Target, arsenate reductase from Nocardioides, numbered sequentially: MDQSASGDAPGTGLAWADVEACTLPTADRPLRVAEFDDLFTTSLRSIDQPSDTYAHLVLTGDIELAHRARRLVEAEMACCSFFTFTISEPQPGNVSLDIDVLPAHAGVLTGLLDHARAVLAAAS
Starting nanobody, also numbered sequentially along the chain: QVQLVESGGGLVRTGGSLRLSCAASGSTLGIHFMKWYRQAPGLQREWIATIFVDGRTYYASSVEGRFTGSRENEETVYLYLNNLEPEDTAVYYCEVGFAGSVYTYWGQGTQVTVSS

Backbone model:
């Protein structure tokens, strides 16, 4: 019972982690955060970001991982995303996710990858 | 039906160089990217480079500075492997992706062997 009314503490959740279905993207909320968070938490293994507009992510999981990832990224791109996503499956259960944005949207890629890096760091 | 053919592999000494090529054919869709991967014995396939149809080229950090990708035309890309080391010994694979599709296609690979 030690709650203060209207705590002054900054938000304890992710600033861009609003649980939205498809909405108009903004610099703060570029995608379906909860669904990507679930994918990253369960499957993300590494991030390689050679530029501020392109990243290559490696995911591992079960044999259905590529199918689930494709469905998620297709839904995101069909709705209202600044991202171009591409799913590669070099081997069953080993999935590459490429993320590409126009230069004007480098900030939204940065936001996504800061979250992905945090998830990756917490899992190690 | 889509076909990818890699070529240019071979045996080379440490410090040597090779040029790999990948040619795609048989699609009615426009190419979006071509990528290079490699697989050393007993390891998983490792991404090396992405070459987009507009010429943008990106590299895995493990090979940046030694490997250079380029596009000759829409259907053909190269990978220049420089300063090769025994750890670069692998089968090198090409992958192609097409505009409007989330599915990709793979070649059968070309062997690169770097002797010490």

Every structure and every outcome described here is computed by a prediction model, not measured, and real binding may differ.

### Arg56Met, Tyr58Ile and Tyr103Arg

I need a binder at least as good as the starting design, which is the current lead. Does the variant with Arg56Met, Tyr58Ile and Tyr103Arg clear that bar?

No, it is predicted to fall far short. In the lead, Arg56 and Tyr58 in CDR2 form a salt bridge with the target's Asp100 and cover its Pro50, Ser51 and Tyr54, while Tyr103 in CDR3 rests on Arg70. The variant has no reliable predicted pose, so its new contacts cannot be read. Losing the charge pair and bringing an arginine towards Arg70 may both hurt, but the three mutations cannot be separated. The lead stays.

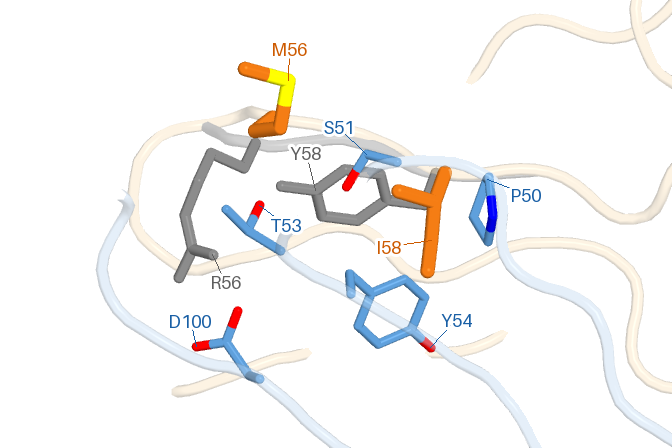
Tyr58Ile and Arg56Met laid onto the earlier design's pose, with the old side chains in gray, the new ones in orange and the target's Pro50, Ser51, Thr53, Tyr54 and Asp100 in blue. These views use one predicted model apiece and draw its polar contacts as dashes; the description keeps to bonds found in a majority of the models.

### Glu95Ser

Does Glu95Ser impair binding of this nanobody to the target?

No; predicted binding is left about intact. Glu95, in CDR3, hydrogen-bonds to the target's Ser88, and Ser95 makes no lasting contact. Elsewhere, Thr104 picks up a hydrogen bond to Ser88 and His32 gains one to Asp100, which may offset the loss. With no clear gain, the lead is unchanged.

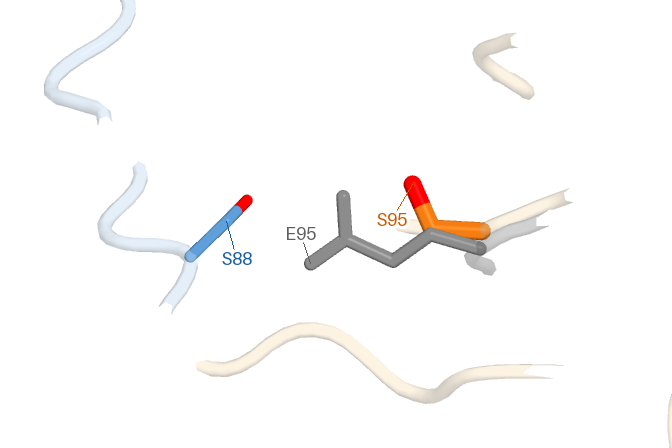
Glu95Ser beside the target's Ser88.

### Phe52Asp

Would you be so kind as to tell me whether the Phe52Asp variant binds the target more tightly or more loosely than the current lead?

Much more loosely, according to the prediction. Phe52 in CDR2 lies against the target's Tyr54 and Asp100. The variant yields no trustworthy pose, but a likely reason is charge: aspartate gives up the aromatic surface and brings a negative group towards the acidic Asp100. Phe52 is kept.

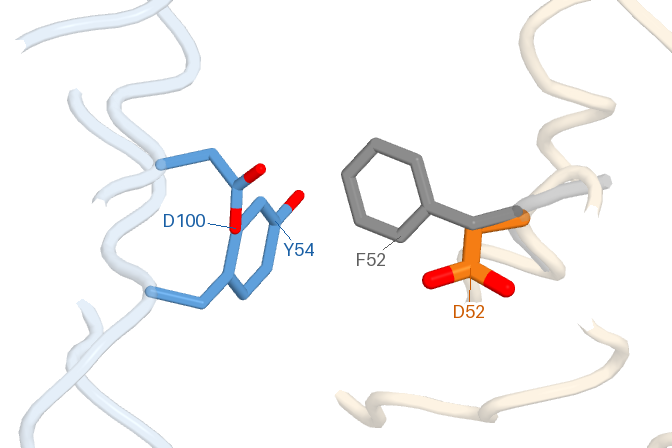
Phe52Asp laid onto the earlier design's pose, near the target's Tyr54 and Asp100.

### Tyr58Ser

Does the Tyr58Ser variant bind the target more tightly than the current lead does?

No, it is predicted to bind less tightly. Ser58 still meets the target's Pro50 and Tyr54 but no longer reaches Ser51. Trp47 also loses Tyr54, and the backbone hydrogen bond from Ser61 to Asp48 disappears. New contacts from His32 to Asp100 and Arg56 to Thr53 do not make up the difference, perhaps because serine is too small to fill tyrosine's place. The lead stands.

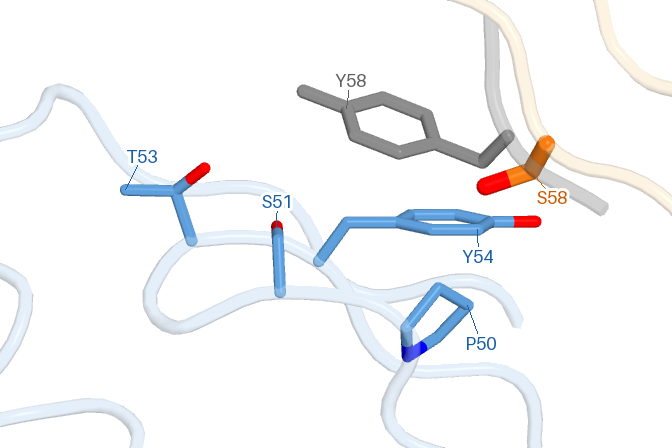
Tyr58Ser beside the target's Pro50, Ser51, Thr53 and Tyr54.

### Ile31Ala

I need a binder at least as good as the current lead. Does the Ile31Ala variant clear that bar?

Yes, and it is predicted to surpass it. Residue 31 sits in CDR1 and has no lasting contact with the target either as isoleucine or as alanine, so the contacts do not explain the gain. Ala31 is carried forward, and this variant becomes the current lead.

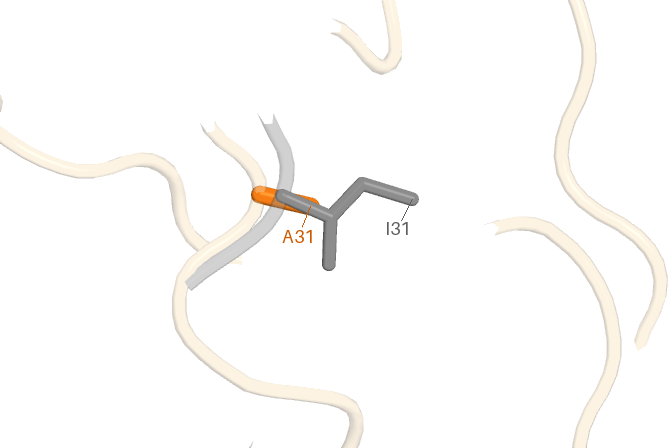
Ile31Ala, with no target residue close enough to be drawn.

### Tyr58Trp

Does Tyr58Trp impair binding of this nanobody to the target?

Yes, predicted binding is badly impaired. Trp58 touches the same three target residues as Tyr58: Pro50, Ser51 and Tyr54. The one recorded loss is elsewhere, in the hydrogen bond from Tyr37 to Ser96. Tryptophan's extra bulk may disturb the fit, though the contacts alone hardly account for so large a drop. Tyr58 remains.

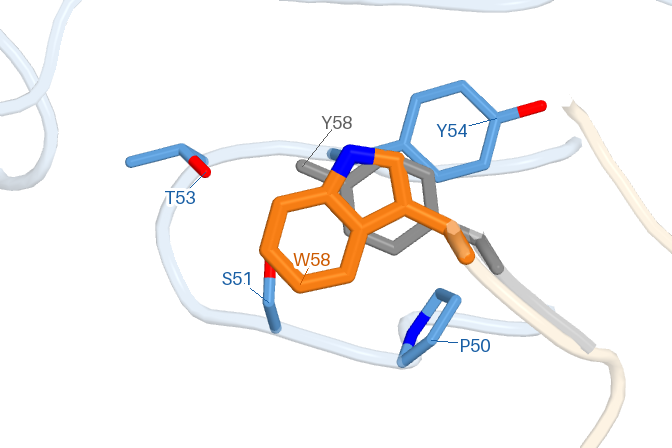
Tyr58Trp beside the target's Pro50, Ser51, Thr53 and Tyr54.

### Thr50Gln

Would you kindly tell me whether the Thr50Gln variant binds more tightly or more loosely than the current lead?

Far more loosely, the model predicts. Thr50, in CDR2, touches and hydrogen-bonds to the target's Tyr54, and Gln50 does both as well. Around it, however, Arg45 loses its backbone hydrogen bond to Gln91 and Trp47 loses Asp48, while Gln44 gains contact with Gln91. The longer side chain may push neighbours out of place. The lead does not change.

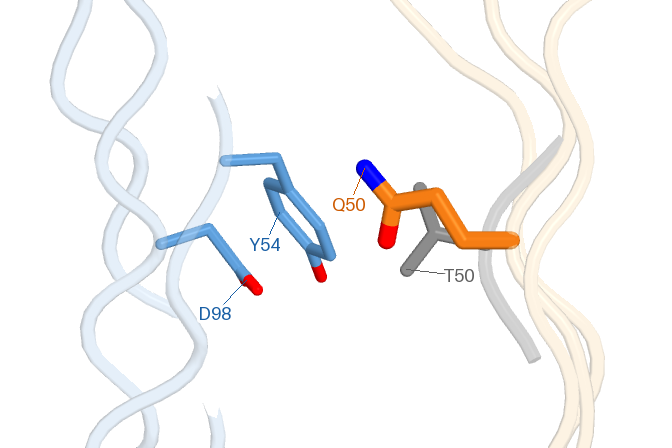
Thr50Gln beside the target's Tyr54 and Asp98.

### Phe33Leu, Gly100Leu and Ser101Gly

Does the variant with Phe33Leu, Gly100Leu and Ser101Gly bind the target more tightly than the current lead does?

Yes, more tightly, by prediction. In CDR1, Leu33 keeps Phe33's contact with the target's Thr86 and adds Asp98. In CDR3, Leu100 lightly meets Glu74 and Met77, where Gly100 met nothing, and residue 101 is without lasting contact before and after. The salt bridge from Arg56 to Asp100 is lost, yet His32 gains a hydrogen bond to Asp100. Added nonpolar surface at 100 may help, but credit cannot be divided. All three mutations join the lead.

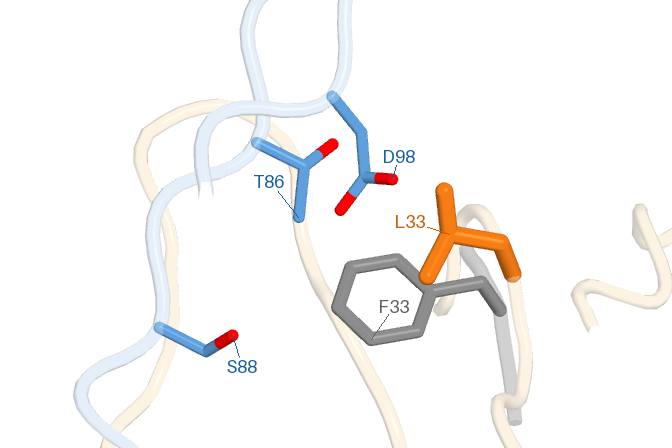
Phe33Leu beside the target's Thr86, Ser88 and Asp98.

### Thr50Ser and Tyr58Asn

I need a binder that at least equals the current lead. Does the variant with Thr50Ser and Tyr58Asn do so?

No, it is predicted to fall short. Ser50 retains both the contact and the hydrogen bond to the target's Tyr54. Asn58 still reaches Pro50 and Tyr54 but loses Ser51. Swapping an aromatic ring for a small polar group is a plausible cost, though the pair was not separated. Neither mutation is kept.

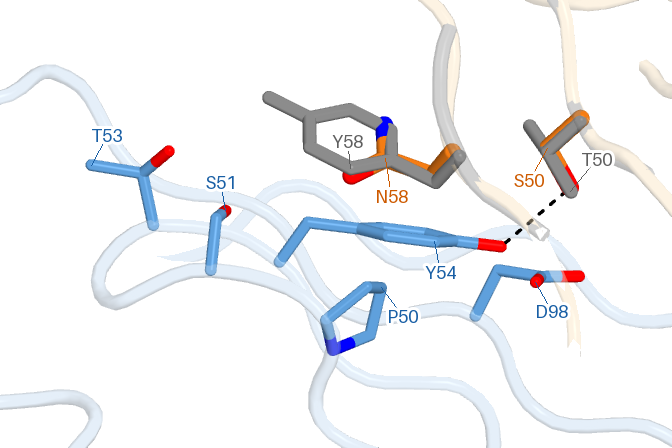
Tyr58Asn and Thr50Ser beside the target's Pro50, Ser51, Thr53, Tyr54 and Asp98.

### Thr104Asn

Does Thr104Asn impair binding of this nanobody to the target?

No; predicted binding is about the same. Thr104, in CDR3, has no lasting contact in the lead, whereas Asn104 lies against the target's Ser88. Gln44 also gains a hydrogen bond to Asn94. These additions bring no clear predicted benefit, so the lead keeps Thr104.

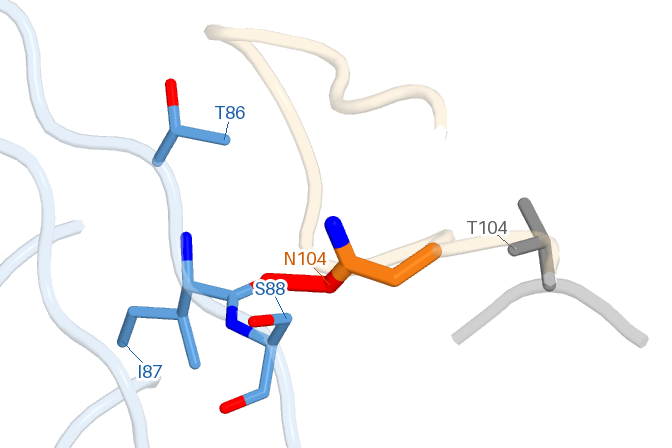
Thr104Asn beside the target's Thr86, Ile87 and Ser88.

### Tyr58Asp and Glu95Phe

Could you tell me whether the variant with Tyr58Asp and Glu95Phe binds more tightly or more loosely than the current lead?

Far more loosely, as predicted. Tyr58 covers the target's Pro50, Ser51 and Tyr54, and Glu95 hydrogen-bonds to Ser88, but the variant's pose is too uncertain to show what replaces them. Aspartate cannot supply tyrosine's aromatic surface, and phenylalanine cannot make glutamate's side-chain hydrogen bond. Which matters more is unknown. The lead holds.

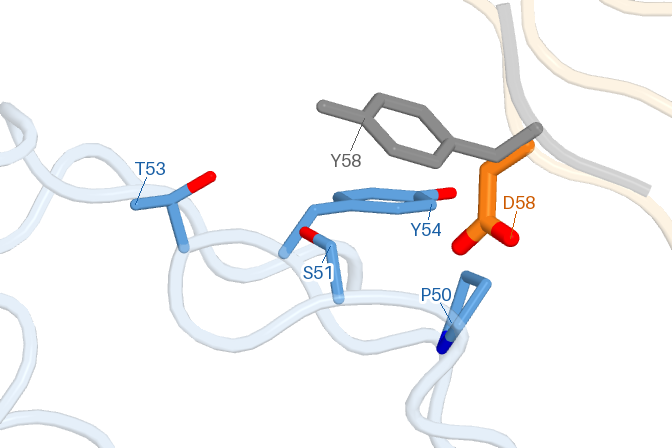
Tyr58Asp laid onto the earlier design's pose, near the target's Pro50, Ser51, Thr53 and Tyr54.

### Leu33Phe, Phe52Met and Gly101Ala

Does the variant with Leu33Phe, Phe52Met and Gly101Ala bind the target more tightly than the current lead does?

No, less tightly, by prediction. Phe33 keeps the target's Thr86 but loses Asp98, Met52 keeps Asp100 but loses Tyr54, and Ala101 only grazes Arg70. His32 gives up its contacts with Thr84 and Asp100. A restored salt bridge from Arg56 to Asp100 and a backbone hydrogen bond from Val102 to Arg70 are not enough. Losing the aromatic ring at 52 may contribute, but the mutations came together. None is adopted.

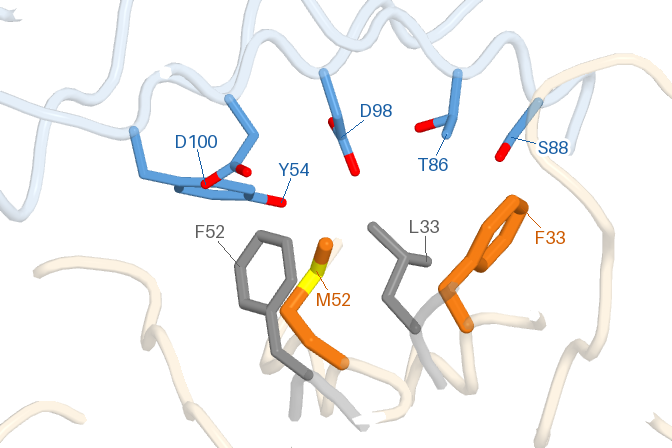
Leu33Phe and Phe52Met beside the target's Tyr54, Thr86, Ser88, Asp98 and Asp100.

### Lys35Ile, Phe52Met and Tyr103Phe

I need a binder no weaker than the current lead. Is the variant with Lys35Ile, Phe52Met and Tyr103Phe good enough?

No, it is predicted to be weaker. Lys35 in CDR1 forms a salt bridge with the target's Asp98 and a hydrogen bond to Ser88; Ile35 only brushes Asp98. Met52 again loses Tyr54, and Phe103 trades Arg70 and Glu89 for faint contact with Ile87 and Glu89. Removing the positive charge opposite Asp98 is a likely cost, though not an isolated one. The lead remains.

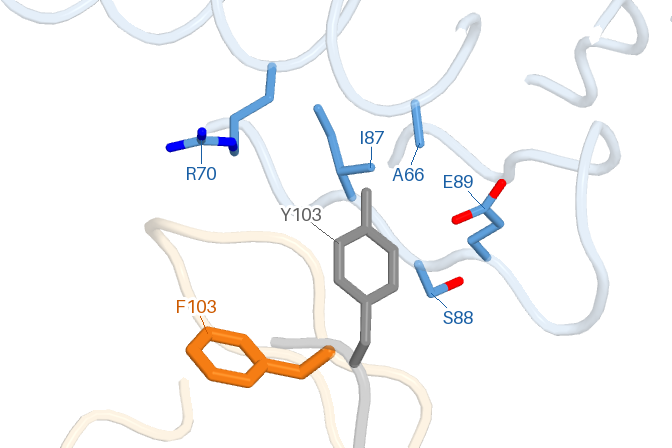
Tyr103Phe beside the target's Ala66, Arg70, Ile87, Ser88 and Glu89.

### Ala99Pro and Tyr103Ile

Does combining Ala99Pro with Tyr103Ile impair binding to the target?

No; predicted binding is roughly unchanged. Pro99, in CDR3, keeps Ala99's light touch on the target's Thr84, Phe85 and Thr86. Ile103 loses Arg70 and Glu89, but Leu100 gains a backbone hydrogen bond to Arg70 and Arg56 regains its salt bridge with Asp100. Those gains may balance the loss. The lead is not replaced.

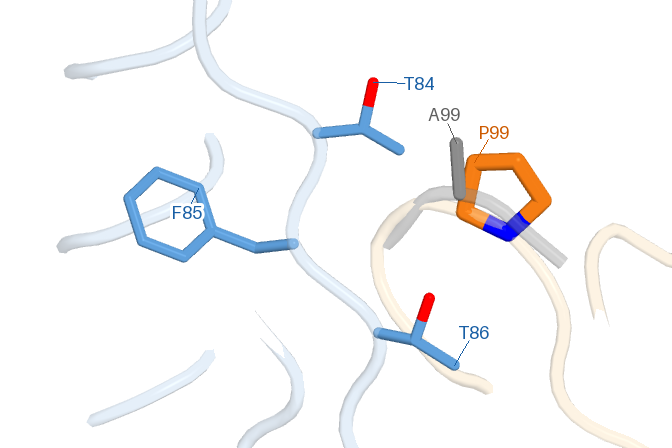
Ala99Pro beside the target's Thr84, Phe85 and Thr86.

### Tyr103Asp

Is the Tyr103Asp variant expected to bind more tightly or more loosely than the current lead?

Neither; it is predicted to bind about as well. Asp103 retains only a slight contact with the target's Arg70 and loses Glu89, while Gln44 gains a hydrogen bond to Asn94. A negative charge suits Arg70 but not nearby Glu89, which may explain the even result. Tyr103 stays in the lead.

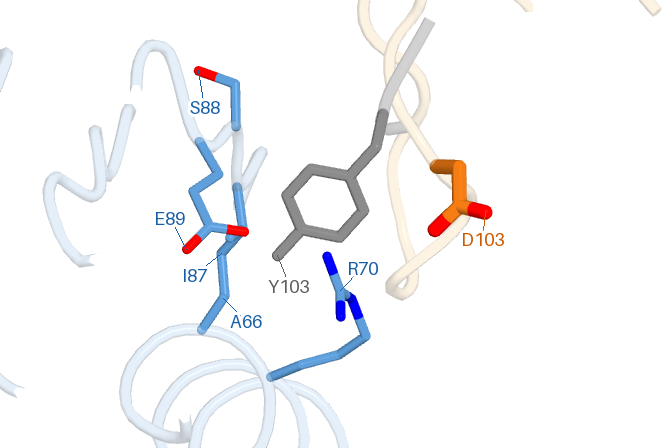
Tyr103Asp beside the target's Ala66, Arg70, Ile87, Ser88 and Glu89.

### Gly97Ala and Thr104Asn

Does the variant with Gly97Ala and Thr104Asn bind the target more tightly than the current lead does?

Yes, more tightly, by prediction. In CDR3, Ala97 extends Gly97's faint contact with the target's Thr86 to Ser88, and Asn104 hydrogen-bonds to the backbone of Ile87. Gln44 also bonds to Asn94, and Trp47 meets Tyr54. Thr104Asn alone made little difference, so the gain may depend on Gly97Ala or on the pairing; Gly97Ala was not tried alone. Both mutations enter the lead.

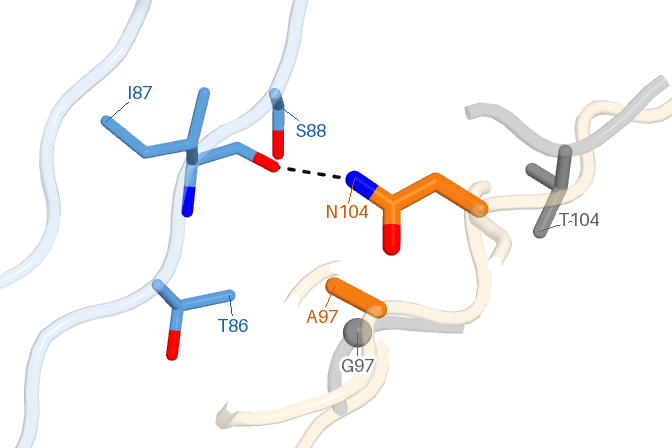
Thr104Asn and Gly97Ala beside the target's Thr86, Ile87 and Ser88.

### Phe52Leu and Tyr58Leu

I need a binder at least as good as the current lead. Will the variant with Phe52Leu and Tyr58Leu do?

No, its predicted binding is weaker. Leu52 keeps the target's Asp100 but loses Tyr54, and Leu58 keeps Pro50 and Tyr54 but loses Ser51. Arg56 gains hydrogen bonds to Thr53 and to the backbone of the target's Val101, without rescuing the result. Leucine is nonpolar but lacks an aromatic ring, a plausible shortcoming at either site. The lead is retained.

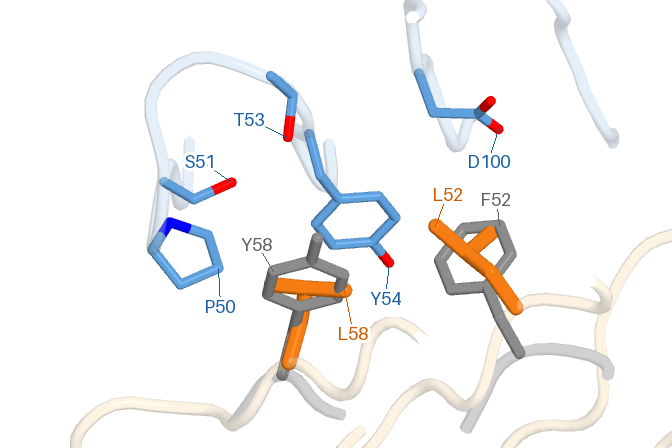
Tyr58Leu and Phe52Leu beside the target's Pro50, Ser51, Thr53, Tyr54 and Asp100.

### Thr50Tyr, Tyr58Asn and Gly101Ser

Does the combination of Thr50Tyr, Tyr58Asn and Gly101Ser impair binding to the target?

Yes, severely, according to the prediction. The lead has Thr50 on the target's Tyr54, Tyr58 across Pro50, Ser51 and Tyr54, and a backbone hydrogen bond from Gly101 to Arg70. No dependable pose shows what becomes of them. Tyrosine's bulk at 50 may be hard to accommodate, but the effects cannot be separated. The lead is unchanged.

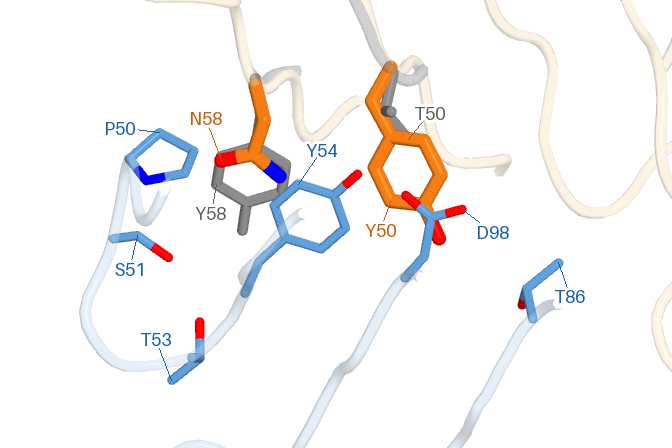
Tyr58Asn and Thr50Tyr laid onto the earlier design's pose, near the target's Pro50, Ser51, Thr53, Tyr54, Thr86 and Asp98.

### Thr50Asn and Gly101Ser

Would the variant with Thr50Asn and Gly101Ser bind more tightly or more loosely than the current lead?

Much more loosely, the model predicts. Asn50 hydrogen-bonds to the target's Tyr54 and Asp98 but no longer rests against Tyr54. Ser101 swaps the backbone bond to Arg70 for a hydrogen bond to Glu74. Lys35 gains Ser96 but loses some contact with Asp98, and Trp47 loses Asp48 and Tyr54. The new polar bonds apparently do not repay the lost packing. Neither mutation is kept.

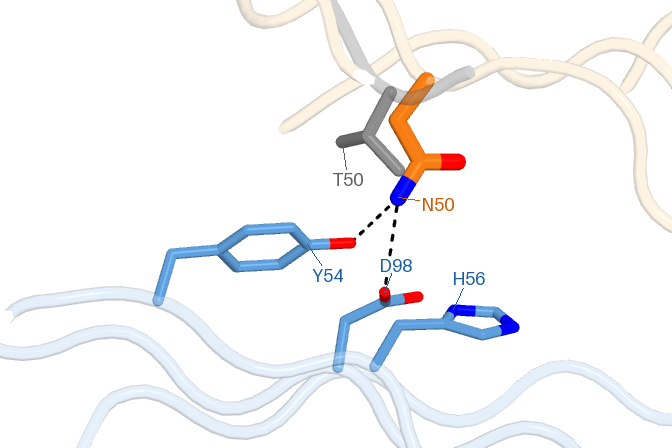
Thr50Asn beside the target's Tyr54, His56 and Asp98.

### The overall best

Which design comes out ahead? It is the one carrying Ile31Ala, Phe33Leu, Gly97Ala, Gly100Leu, Ser101Gly and Thr104Asn, predicted to bind far better than the start: QVQLVESGGGLVRTGGSLRLSCAASGSTLGAHLMKWYRQAPGLQREWIATIFVDGRTYYASSVEGRFTGSRENEETVYLYLNNLEPEDTAVYYCEVAFALGVYNYWGQGTQVTVSS

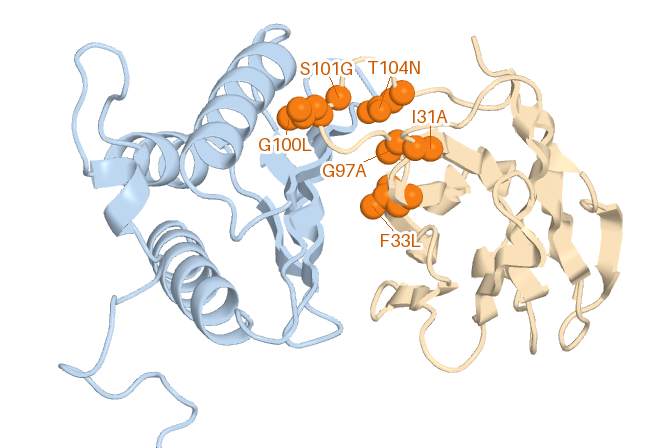
The whole final complex, with the target in pale blue, the binder in pale orange and the side chains that differ from the start as orange spheres.

### What this target wants from a binder

Which positions carry the interface, and what does each need? The predictions favor an aromatic CDR2 surface against the target's Tyr54. Tyr58 is the clearest case: serine and tryptophan each do worse alone, and every combination replacing it also loses. Phe52 looks similar; aspartate alone is very damaging, while methionine and leucine appear only in losing combinations. Thr50 seems to need its compact size, since glutamine alone fares far worse and serine, tyrosine and asparagine all sit in losing combinations.

Where does charge matter? A positive Lys35 suits Asp98, though its replacement was never isolated. Arg56 can pair with Asp100, but one improved variant lacked that bridge, so it seems helpful rather than essential. Tyr37, Arg45, Trp47 and Trp106 supply framework contacts and were never mutated, so their needs are untested.

Where is there freedom? Position 103 tolerates aspartate, and position 95 tolerates serine. Ala31 is favored for reasons the contacts do not show. Leu33, Leu100 and Gly101 are favored as a set, as are Ala97 and Asn104 together.

What should be avoided? Chiefly, acidic residues at 52, loss of tyrosine at 58, and larger side chains at 50. New hydrogen bonds are poor compensation, in these predictions, when the CDR2 surface is disturbed.